Refining a minibinder against a DUF3368 protein

A methionine sits in a short strand of the target, with helices rich in arginine and glutamate nearby. That target is a DUF3368 domain-containing protein from unclassified Betaproteobacteria, and the sequence used may be one domain of it. Its partner was a 70-residue minibinder, edited by a script that always worked from the running best. All structures and binding outcomes here were computed, and none was measured.

Target sequence: MAREVVLADASPLIALARVGGLPWLRKLYKSISITEEVRGEATRARELPGAAAIAAAIKQGWIRVLRQEWSEPPLPLLDTGEASSLRAAIALGPGTLVLLDDLQARREAQRLGIAMTGTAGIIVEARRAGLIPAAGPVFARLAEEGFHLGDDLLQAILAELGEK

Starting binder: MTIDSGDKRISILKPSDDEFLLMVSDERGFPNFYDIEISDQEDEALKNILRIAGLSDLFDEVKEKMKELR

A model of the two together, with the target as the first chain:
């Protein structure tokens, strides 16, 4: 079944923008949606790496900013961007995929039955789709940008992909 | 470990002594990642993950493969 909507939280959006990965999102999904809360966070400081690329993608129209707001359910353990993204996913229905990196947010999505992936999943999919020749160098670049995977998780992913 | 079911694929990884990671690819090949903490609640977590993925009928097979990885 095709995904009806792909939503992104700010963290994976920023991480991908910093490693030049926004074109991978466009190729994989054609368009993605973000809440106004996520837009504010991801573009807050234009001089920061990645924020200009996200703003440009919004202007081009392939990152769409949702105009609707949802206040339910209460999600007191999550920040505003994460909570808004999960509320939107519930309202938009079971075909929705959410890009999330934060462990607590991922646990809430799992509890709520919401399909999710994250920065690591996008890199794996980009590698499998032939958009990048290897995932290892991209994960190394992310670590330089301050986005670290745990070493055991990274090695498990690379082994699954047949790298190193 | 990998299990194929039609056009869906489940890869089972064990990144630490305390957890499994399931990488579930849907019919377009998009991976979804799910963590299963090893605990007395792991069966319920697995059932929930497989229900989300539309793969509830694979519960016993996935559980057996997880045993092999312990």
């Amino acid at each position: 079944m095709a995904r009806e909507v792909v939503l992104a939280d700010a963290s994976p959006l920023i991480a991908l923008a910093r490693v030049g990965g926004l074109p991978w999102l466009r190729k994989l999904y054609k368009s993605i949606s973000i809440t106004e809360e996520v837009r504010g966070e991801a573009t807050r400081a234009r001089e920061l790496p990645g924020a200009a690329a996200i703003a440009a993608a919004i202007k081009q129209g392939w990152i769409r900013v949702l105009r609707q707001e949802w206040s339910e359910p209460p999600l007191p353990l999550l920040d505003t961007g994460e909570a808004s993204s999960l509320r939107a996913a519930i309202a938009l229905g079971p075909g929705t995929l959410v890009l999330l990196d934060d462990l607590q947010a991922r646990r809430e999505a799992q509890r709520l039955g919401i399909a999710m992936t994250g920065t690591a999943g996008i890199i794996v999919e980009a590698r499998r789709a032939g958009l990048i020749p290897a995932a290892g160098p991209v994960f190394a670049r992310l670590a330089e940008e301050g986005f670290h995977l745990g070493d055991d998780l990274l090695q498990a992913i690379l082994a699954e992909l047949g790298e190193k | 470990m990998t299990i194929d079911s039609g056009d869906k694929r489940i890869s089972i990884l064990k990144p630490s002594d305390d957890e499994f990671l399931l990488m579930v690819s849907d019919e377009r090949g998009f991976p979804n990642f799910y963590d299963i903490e090893i605990s007395d609640q792991e069966d319920e977590a697995l059932k929930n993950i497989l229900r989300i993925a539309g793969l509830s009928d694979l519960f016993d097979e996935v559980k057996e493969k997880m045993k092999e990885l312990r």

Step 1 made the edit F33L in the binder's fourth strand, and predicted affinity fell. Leucine kept the position hydrophobic while giving up the aromatic ring. Neither this variant nor the starting design could be placed reliably on the target, so no contact could explain the difference. The starting design remained the running best.

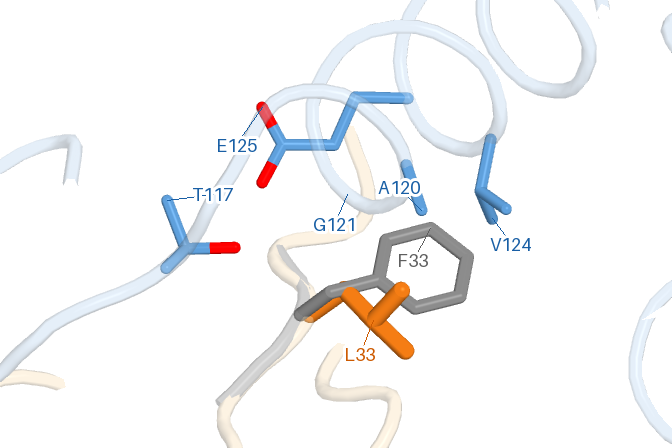
F33L near target Thr117, Ala120 and Val124, with the old binder laid onto the new pose, the old side chain gray, the new one orange and target residues blue. Throughout, dashed lines are the polar contacts of just the one model drawn; the text goes by what most predictions agree on, which may be fewer bonds.

Step 2 introduced P31I in the same strand, an edit predicted to be beneficial for binding. Where the proline design had no dependable pose, Ile31 lay against target Val124 and Glu125, and its backbone formed hydrogen bonds with Thr117 and Glu125. Proline lacks an amide hydrogen and fits poorly into most strands, so replacing it probably let this segment present its backbone to the target. P31I was carried forward.

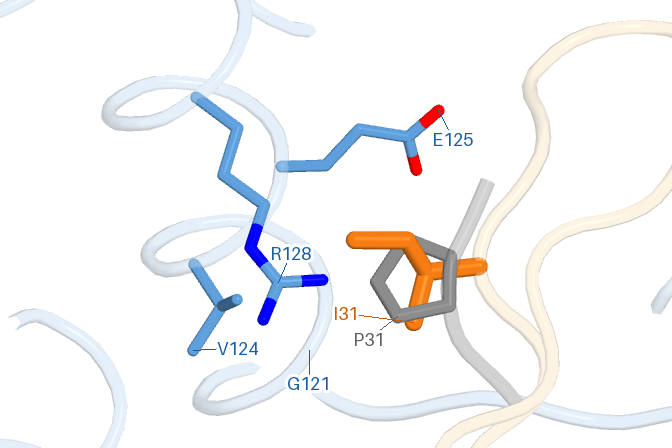
P31I beside target Gly121, Val124, Glu125 and Arg128.

Step 3 put F30H next door, and the target was predicted to find this binder a tighter partner. Phe30 had rested against target Tyr29 and Leu97. His30 kept the contact with Tyr29, touched Glu125, and hydrogen-bonded to both Glu125 and the backbone of Leu28. A ring with polar nitrogens seemed to suit this partly polar patch. Elsewhere, binder Tyr34 reached target Ala115, while binder Arg28 lost a hydrogen bond to the backbone of target Gly95. The histidine was kept.

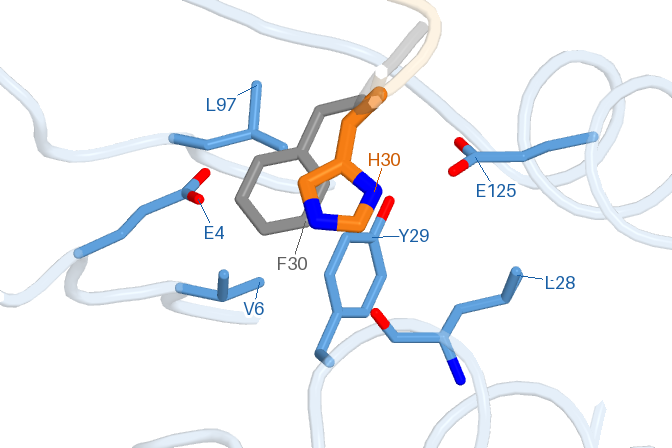
F30H among target Leu28, Tyr29, Leu97 and Glu125.

Step 4 combined P15D with the reversal H30F, and the binder fell far short of the running best in predicted binding. Pro15, in a binder loop, had leaned on target Leu153, and His30 had supplied its hydrogen bonds. With both replaced, no reliable pose emerged. An aspartate might have been unwelcome beside target Leu153 and the acidic Asp152, but the paired edits could not apportion the loss. Both were discarded.

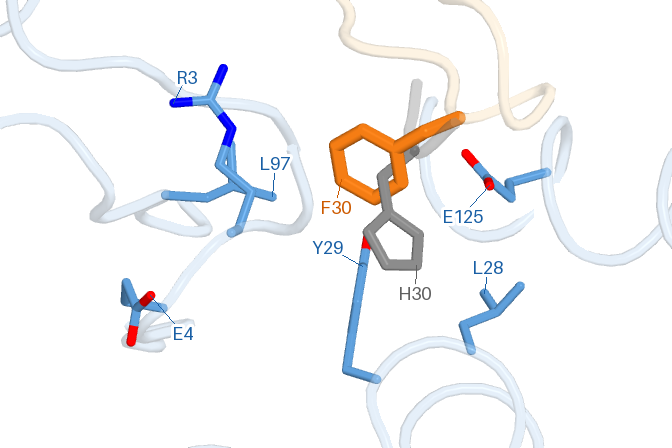
H30F near target Leu28, Tyr29, Leu97 and Glu125.

Step 5 tried P15H alone, which made a far poorer predicted binder than the running best. The proline's contact with target Leu153 gave way to an uncertain pose, even with binder His30 intact. This suggested that the loop had little tolerance for a larger, polar side chain at this spot. Pro15 stayed.

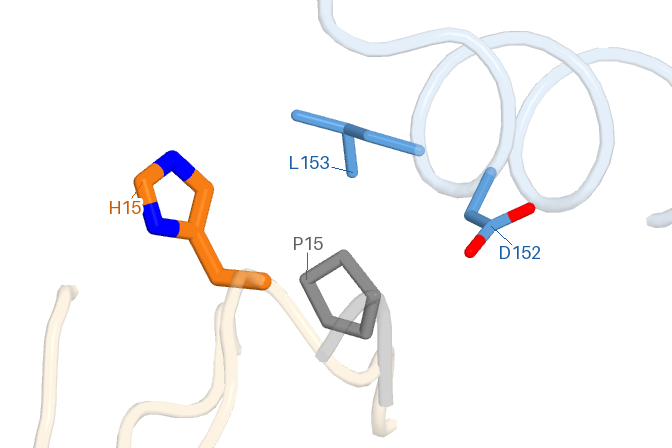
P15H near target Asp152 and Leu153.

Step 6 placed A45Q in the binder's first helix, and predicted binding improved. Neither alanine nor glutamine touched the target consistently, so local contacts did not explain the gain. Farther away, binder Asp35 and Glu37 came against target Leu103 and Arg107, respectively, while His30 lost its bond to the backbone of target Leu28. The effect may have been an indirect shift in how the binder sat. A45Q joined the running best.

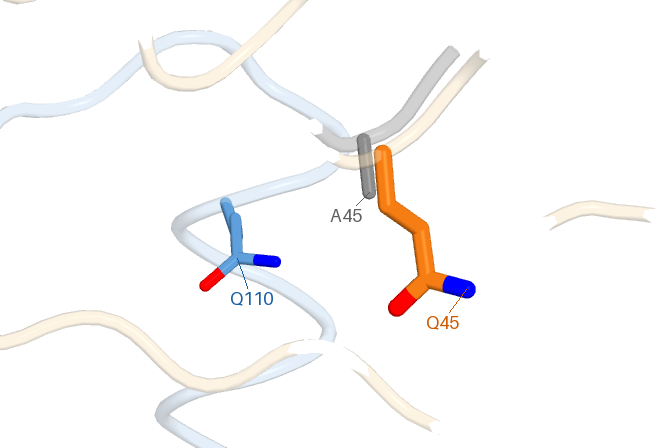
A45Q with target Gln110.

Step 7 paired P15A with I31Q, and predicted affinity was essentially unchanged. Ala15 touched target Leu153 as proline had, consistent with a preference for a small, nonpolar residue. Gln31 retained the backbone bonds to target Thr117 and Glu125, but exchanged isoleucine's packing against Val124 and Arg128 for a hydrogen bond to Arg128. The backbone at position 31 may therefore have mattered more than the side chain, although the edits could have offset each other. Neither was kept.

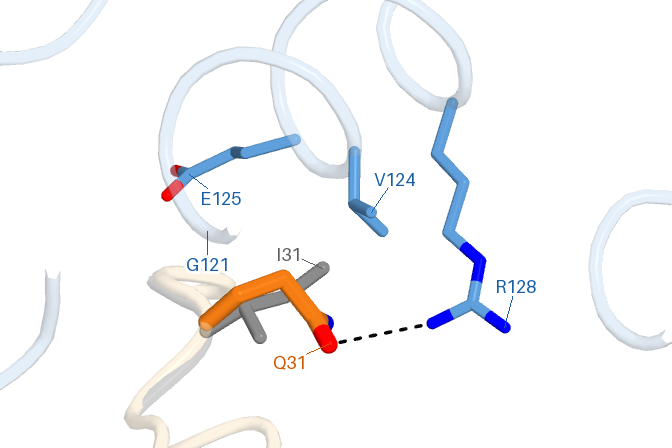
I31Q beside target Val124, Glu125 and Arg128.

Step 8 made E37L in the fourth strand, which was predicted to be severely detrimental. Glu37 had formed a salt bridge with target Arg107. Leucine still lay against the arginine but could not pair with its charge. Binder Phe33 also lost its backbone bond with target Met116 and its contact with Thr117, and His30 lost its bond to target Glu125. The salt bridge apparently helped hold the whole strand in place, and Glu37 was retained.

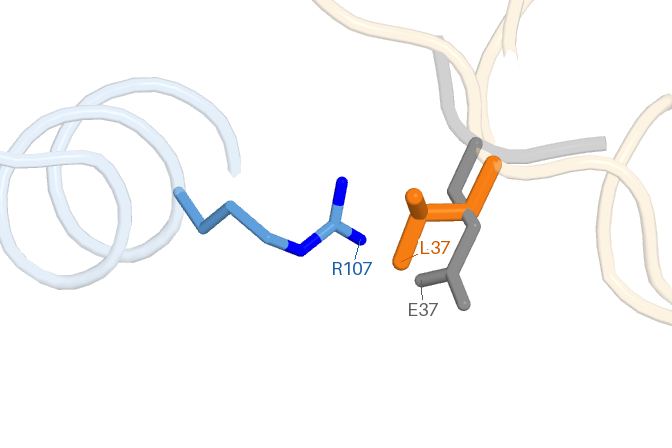
E37L beside target Arg107.

Step 9 introduced Y34G, and in the prediction the target found the binder much the same partner. Tyr34 had covered target Gln110, Ala115 and Met116, whereas glycine only grazed Gln110. Neighbouring binder Phe33 gained packing against target Arg106 and Met116, though it lost a backbone bond to Arg106. That rearrangement may have compensated for the missing ring, which seemed dispensable here. The running best kept its tyrosine.

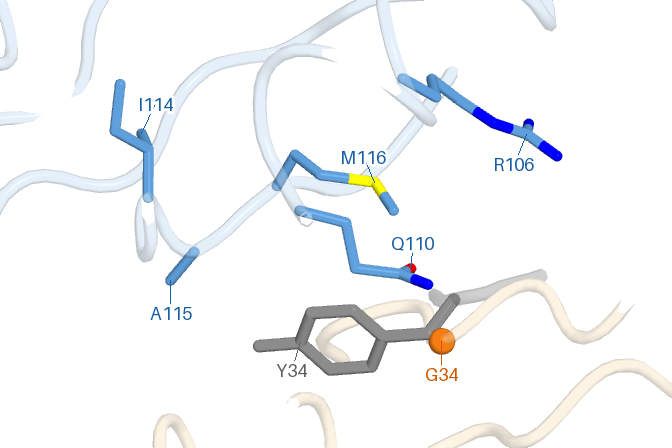
Y34G near target Gln110, Ala115 and Met116.

Step 10 brought in E19Y and F33M, and with them the binder was predicted to outperform the running best. Position 19, in the third strand, remained peripheral, brushing target Arg107 as glutamate and Leu153 as tyrosine. Met33 preserved the backbone bonds to target Arg106 and Met116 and the packing against Thr117, Ala120 and Gly121, but no longer reached Ile157. Binder Pro15 gained contact with target Ala156 and His30 with target Leu28, while Asp35 left target Leu103. Flexible methionine may have fitted more easily than the ring, but neither edit was tested alone. Both were carried forward.

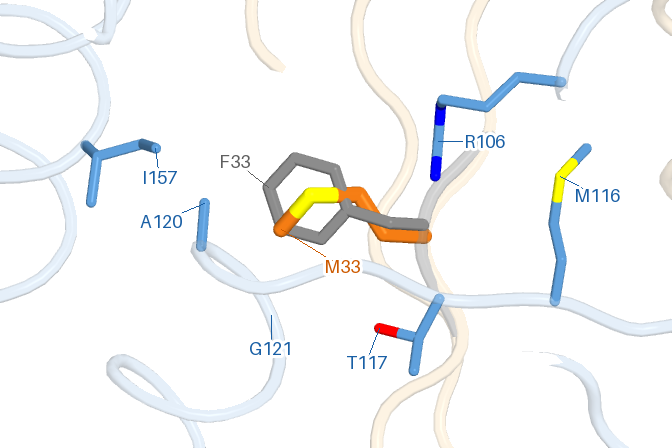
F33M among target Arg106, Met116, Thr117, Ala120, Gly121 and Ile157.

Step 11 combined S16N, N32M and Y34F, making a better predicted binder than the running best. In the binder's loop, Ser16 had scarcely reached target Asp152, whereas the longer Asn16 lay against it and formed a hydrogen bond. In the fourth strand, Asn32 had only skimmed the target, while Met32 settled against Arg3 and Ala115. Phe34 kept the tyrosine's contacts with target Gln110, Ala115 and Met116. Binder Met33 drew away from target Gly121, and Ile52 from target Ile114. The new contacts at positions 16 and 32 offered plausible reasons for the gain, but the credit belonged to the set, and all three edits were kept.

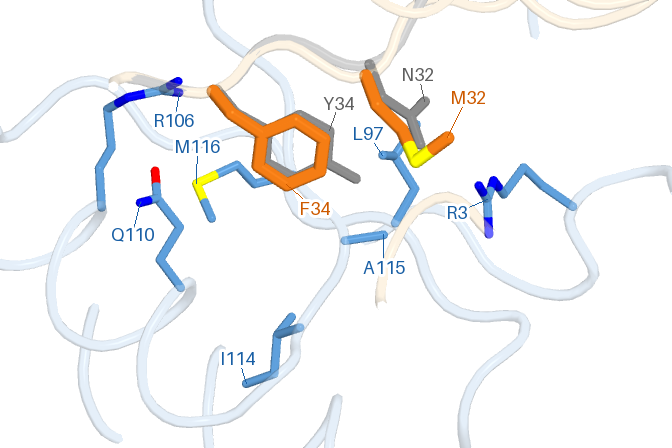
Y34F and N32M near target Arg3, Gln110, Ala115 and Met116.

Step 12 tested N48Q in the first helix, and predicted binding was about unchanged. Asn48 had hydrogen-bonded to the backbone of target Gln110, and the longer glutamine reached that of Arg111 as well. Binder Ile52 regained target Ile114, but Phe34 lost target Gln110, so the edit appeared to trade contacts. Asn48 stayed.

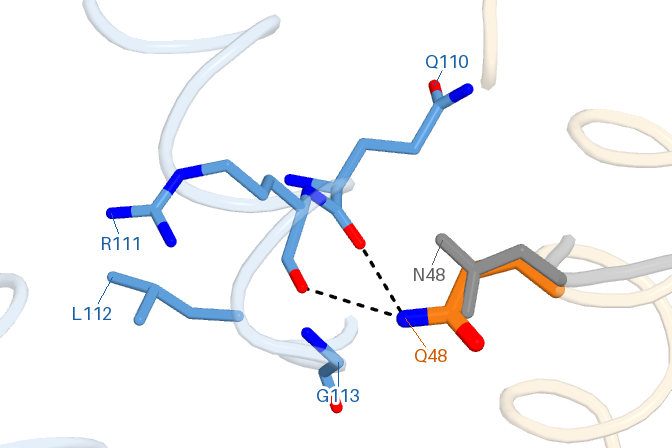
N48Q beside target Gln110 and Arg111.

Step 13 made M23L in the third strand, and computed affinity stayed about level. Met23 had rested on target Val124, which the shorter leucine only just reached. That contact seemed to contribute little, and the edit was not adopted.

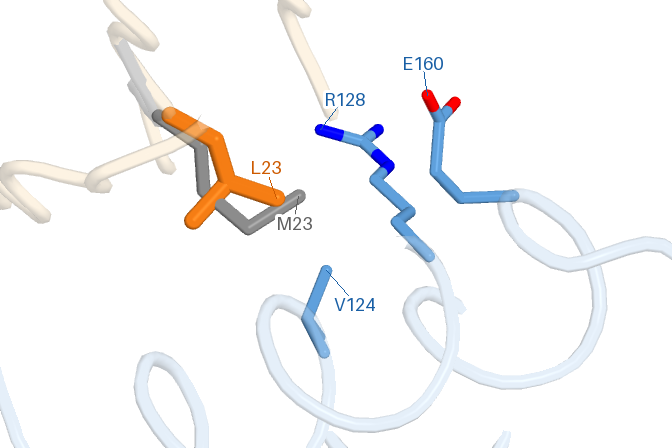
M23L near target Val124, Arg128 and Glu160.

Step 14 placed I52E in the first helix, an edit predicted to be highly detrimental. Ile52 had fitted against target Gly113 and Ala115, and glutamate made only glancing contact with them. This small, uncharged loop surface offered a carboxylate no obvious partner. Across the interface, binder Leu13 lost target Ile157 and Glu160, and Pro15 lost target Asp152. New hydrogen bonds from binder Thr2 and Ser11 to target Glu160 and Arg128 evidently did not compensate. Ile52 was retained.

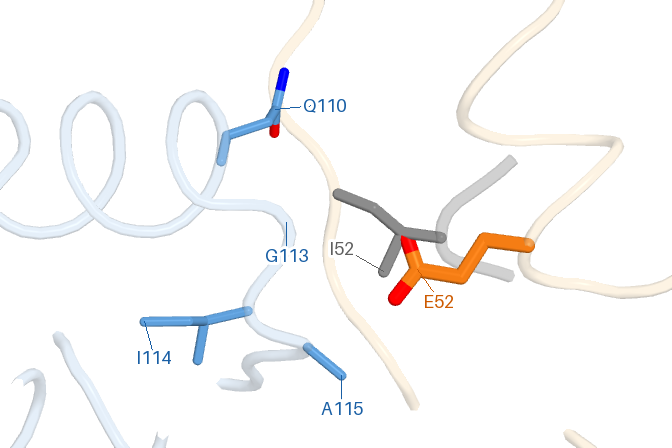
I52E beside target Gly113, Ile114 and Ala115.

Step 15 paired V24I with N48Q, and the target was predicted to find the binder a roughly equivalent partner. Position 24, in the third strand, made no lasting target contact with either side chain. Gln48 again bonded to the backbone of target Gln110 and Arg111, and this time also leaned on Arg111. However, binder Phe34 and Asp35 both lost their hold on target Gln110, which suggested another even trade. Neither edit was kept.

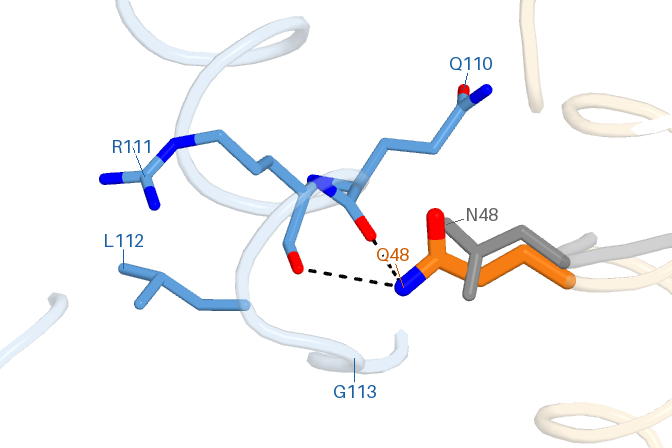
N48Q with target Gln110, Arg111 and Gly113.

Step 16 combined F34L, I49V and I52H, and the binder badly underperformed the running best in the prediction. Leu34 gave up the ring's packing and only brushed target Arg106 and Gln110. In the helix, the shorter Val49 lost isoleucine's contact with target Gln110. His52 still touched target Ala115 and hydrogen-bonded to the backbone there and at Gly113, but binder Asn16 and His30 lost their bonds to target Asp152 and Leu28. Since glycine had been tolerated at position 34, the missing ring alone was an unconvincing explanation. Another polar replacement of Ile52 was suspect, though not isolated. All three edits were dropped.

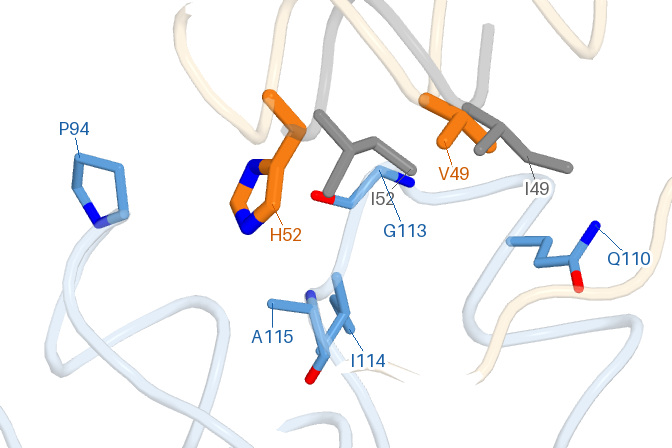
I52H and I49V near target Gln110, Gly113 and Ala115.

The best design overall was the one from step 11, carrying S16N, E19Y, F30H, P31I, N32M, F33M, Y34F and A45Q. It had a confidently modelled interface and was predicted to bind far better than the start.

Final binder: MTIDSGDKRISILKPNDDYFLLMVSDERGHIMMFDIEISDQEDEQLKNILRIAGLSDLFDEVKEKMKELR

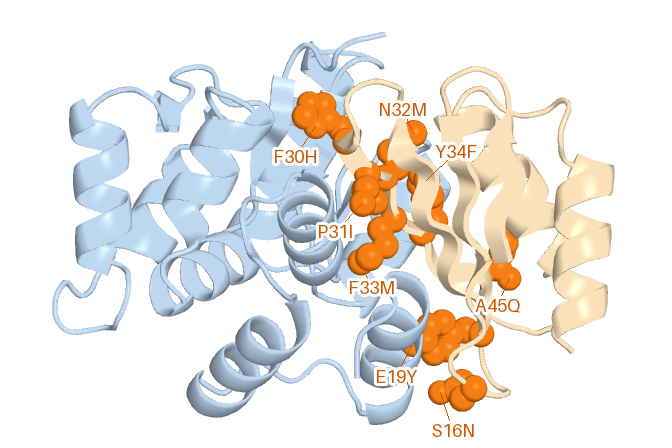
The whole final complex, with the target pale blue, the binder pale orange and side chains that differ from the start shown as orange spheres.

The predictions favored a binder whose fourth strand offered its backbone to target Met116, Thr117 and Glu125, without proline at binder position 31. Along that strand they favored histidine at 30, hydrogen-bonding to target Leu28 and Glu125, and glutamate at 37, paired with target Arg107. Hydrophobic side chains filled positions 31 to 34 in the best design, although 31 and 34 appeared forgiving, and binder Asp35 added a salt bridge to target Arg106. On one flank, the predictions favored a small, nonpolar residue at binder position 15 against target Leu153, accompanied in the best design by Asn16 bonded to target Asp152. On the other, they favored hydrophobic isoleucine at binder position 52 against target Gly113 and Ala115. They argued against bulky or charged residues at 15, polar ones at 52 and removal of the negative charge at 37, and they gave no reward for a longer amide at 48.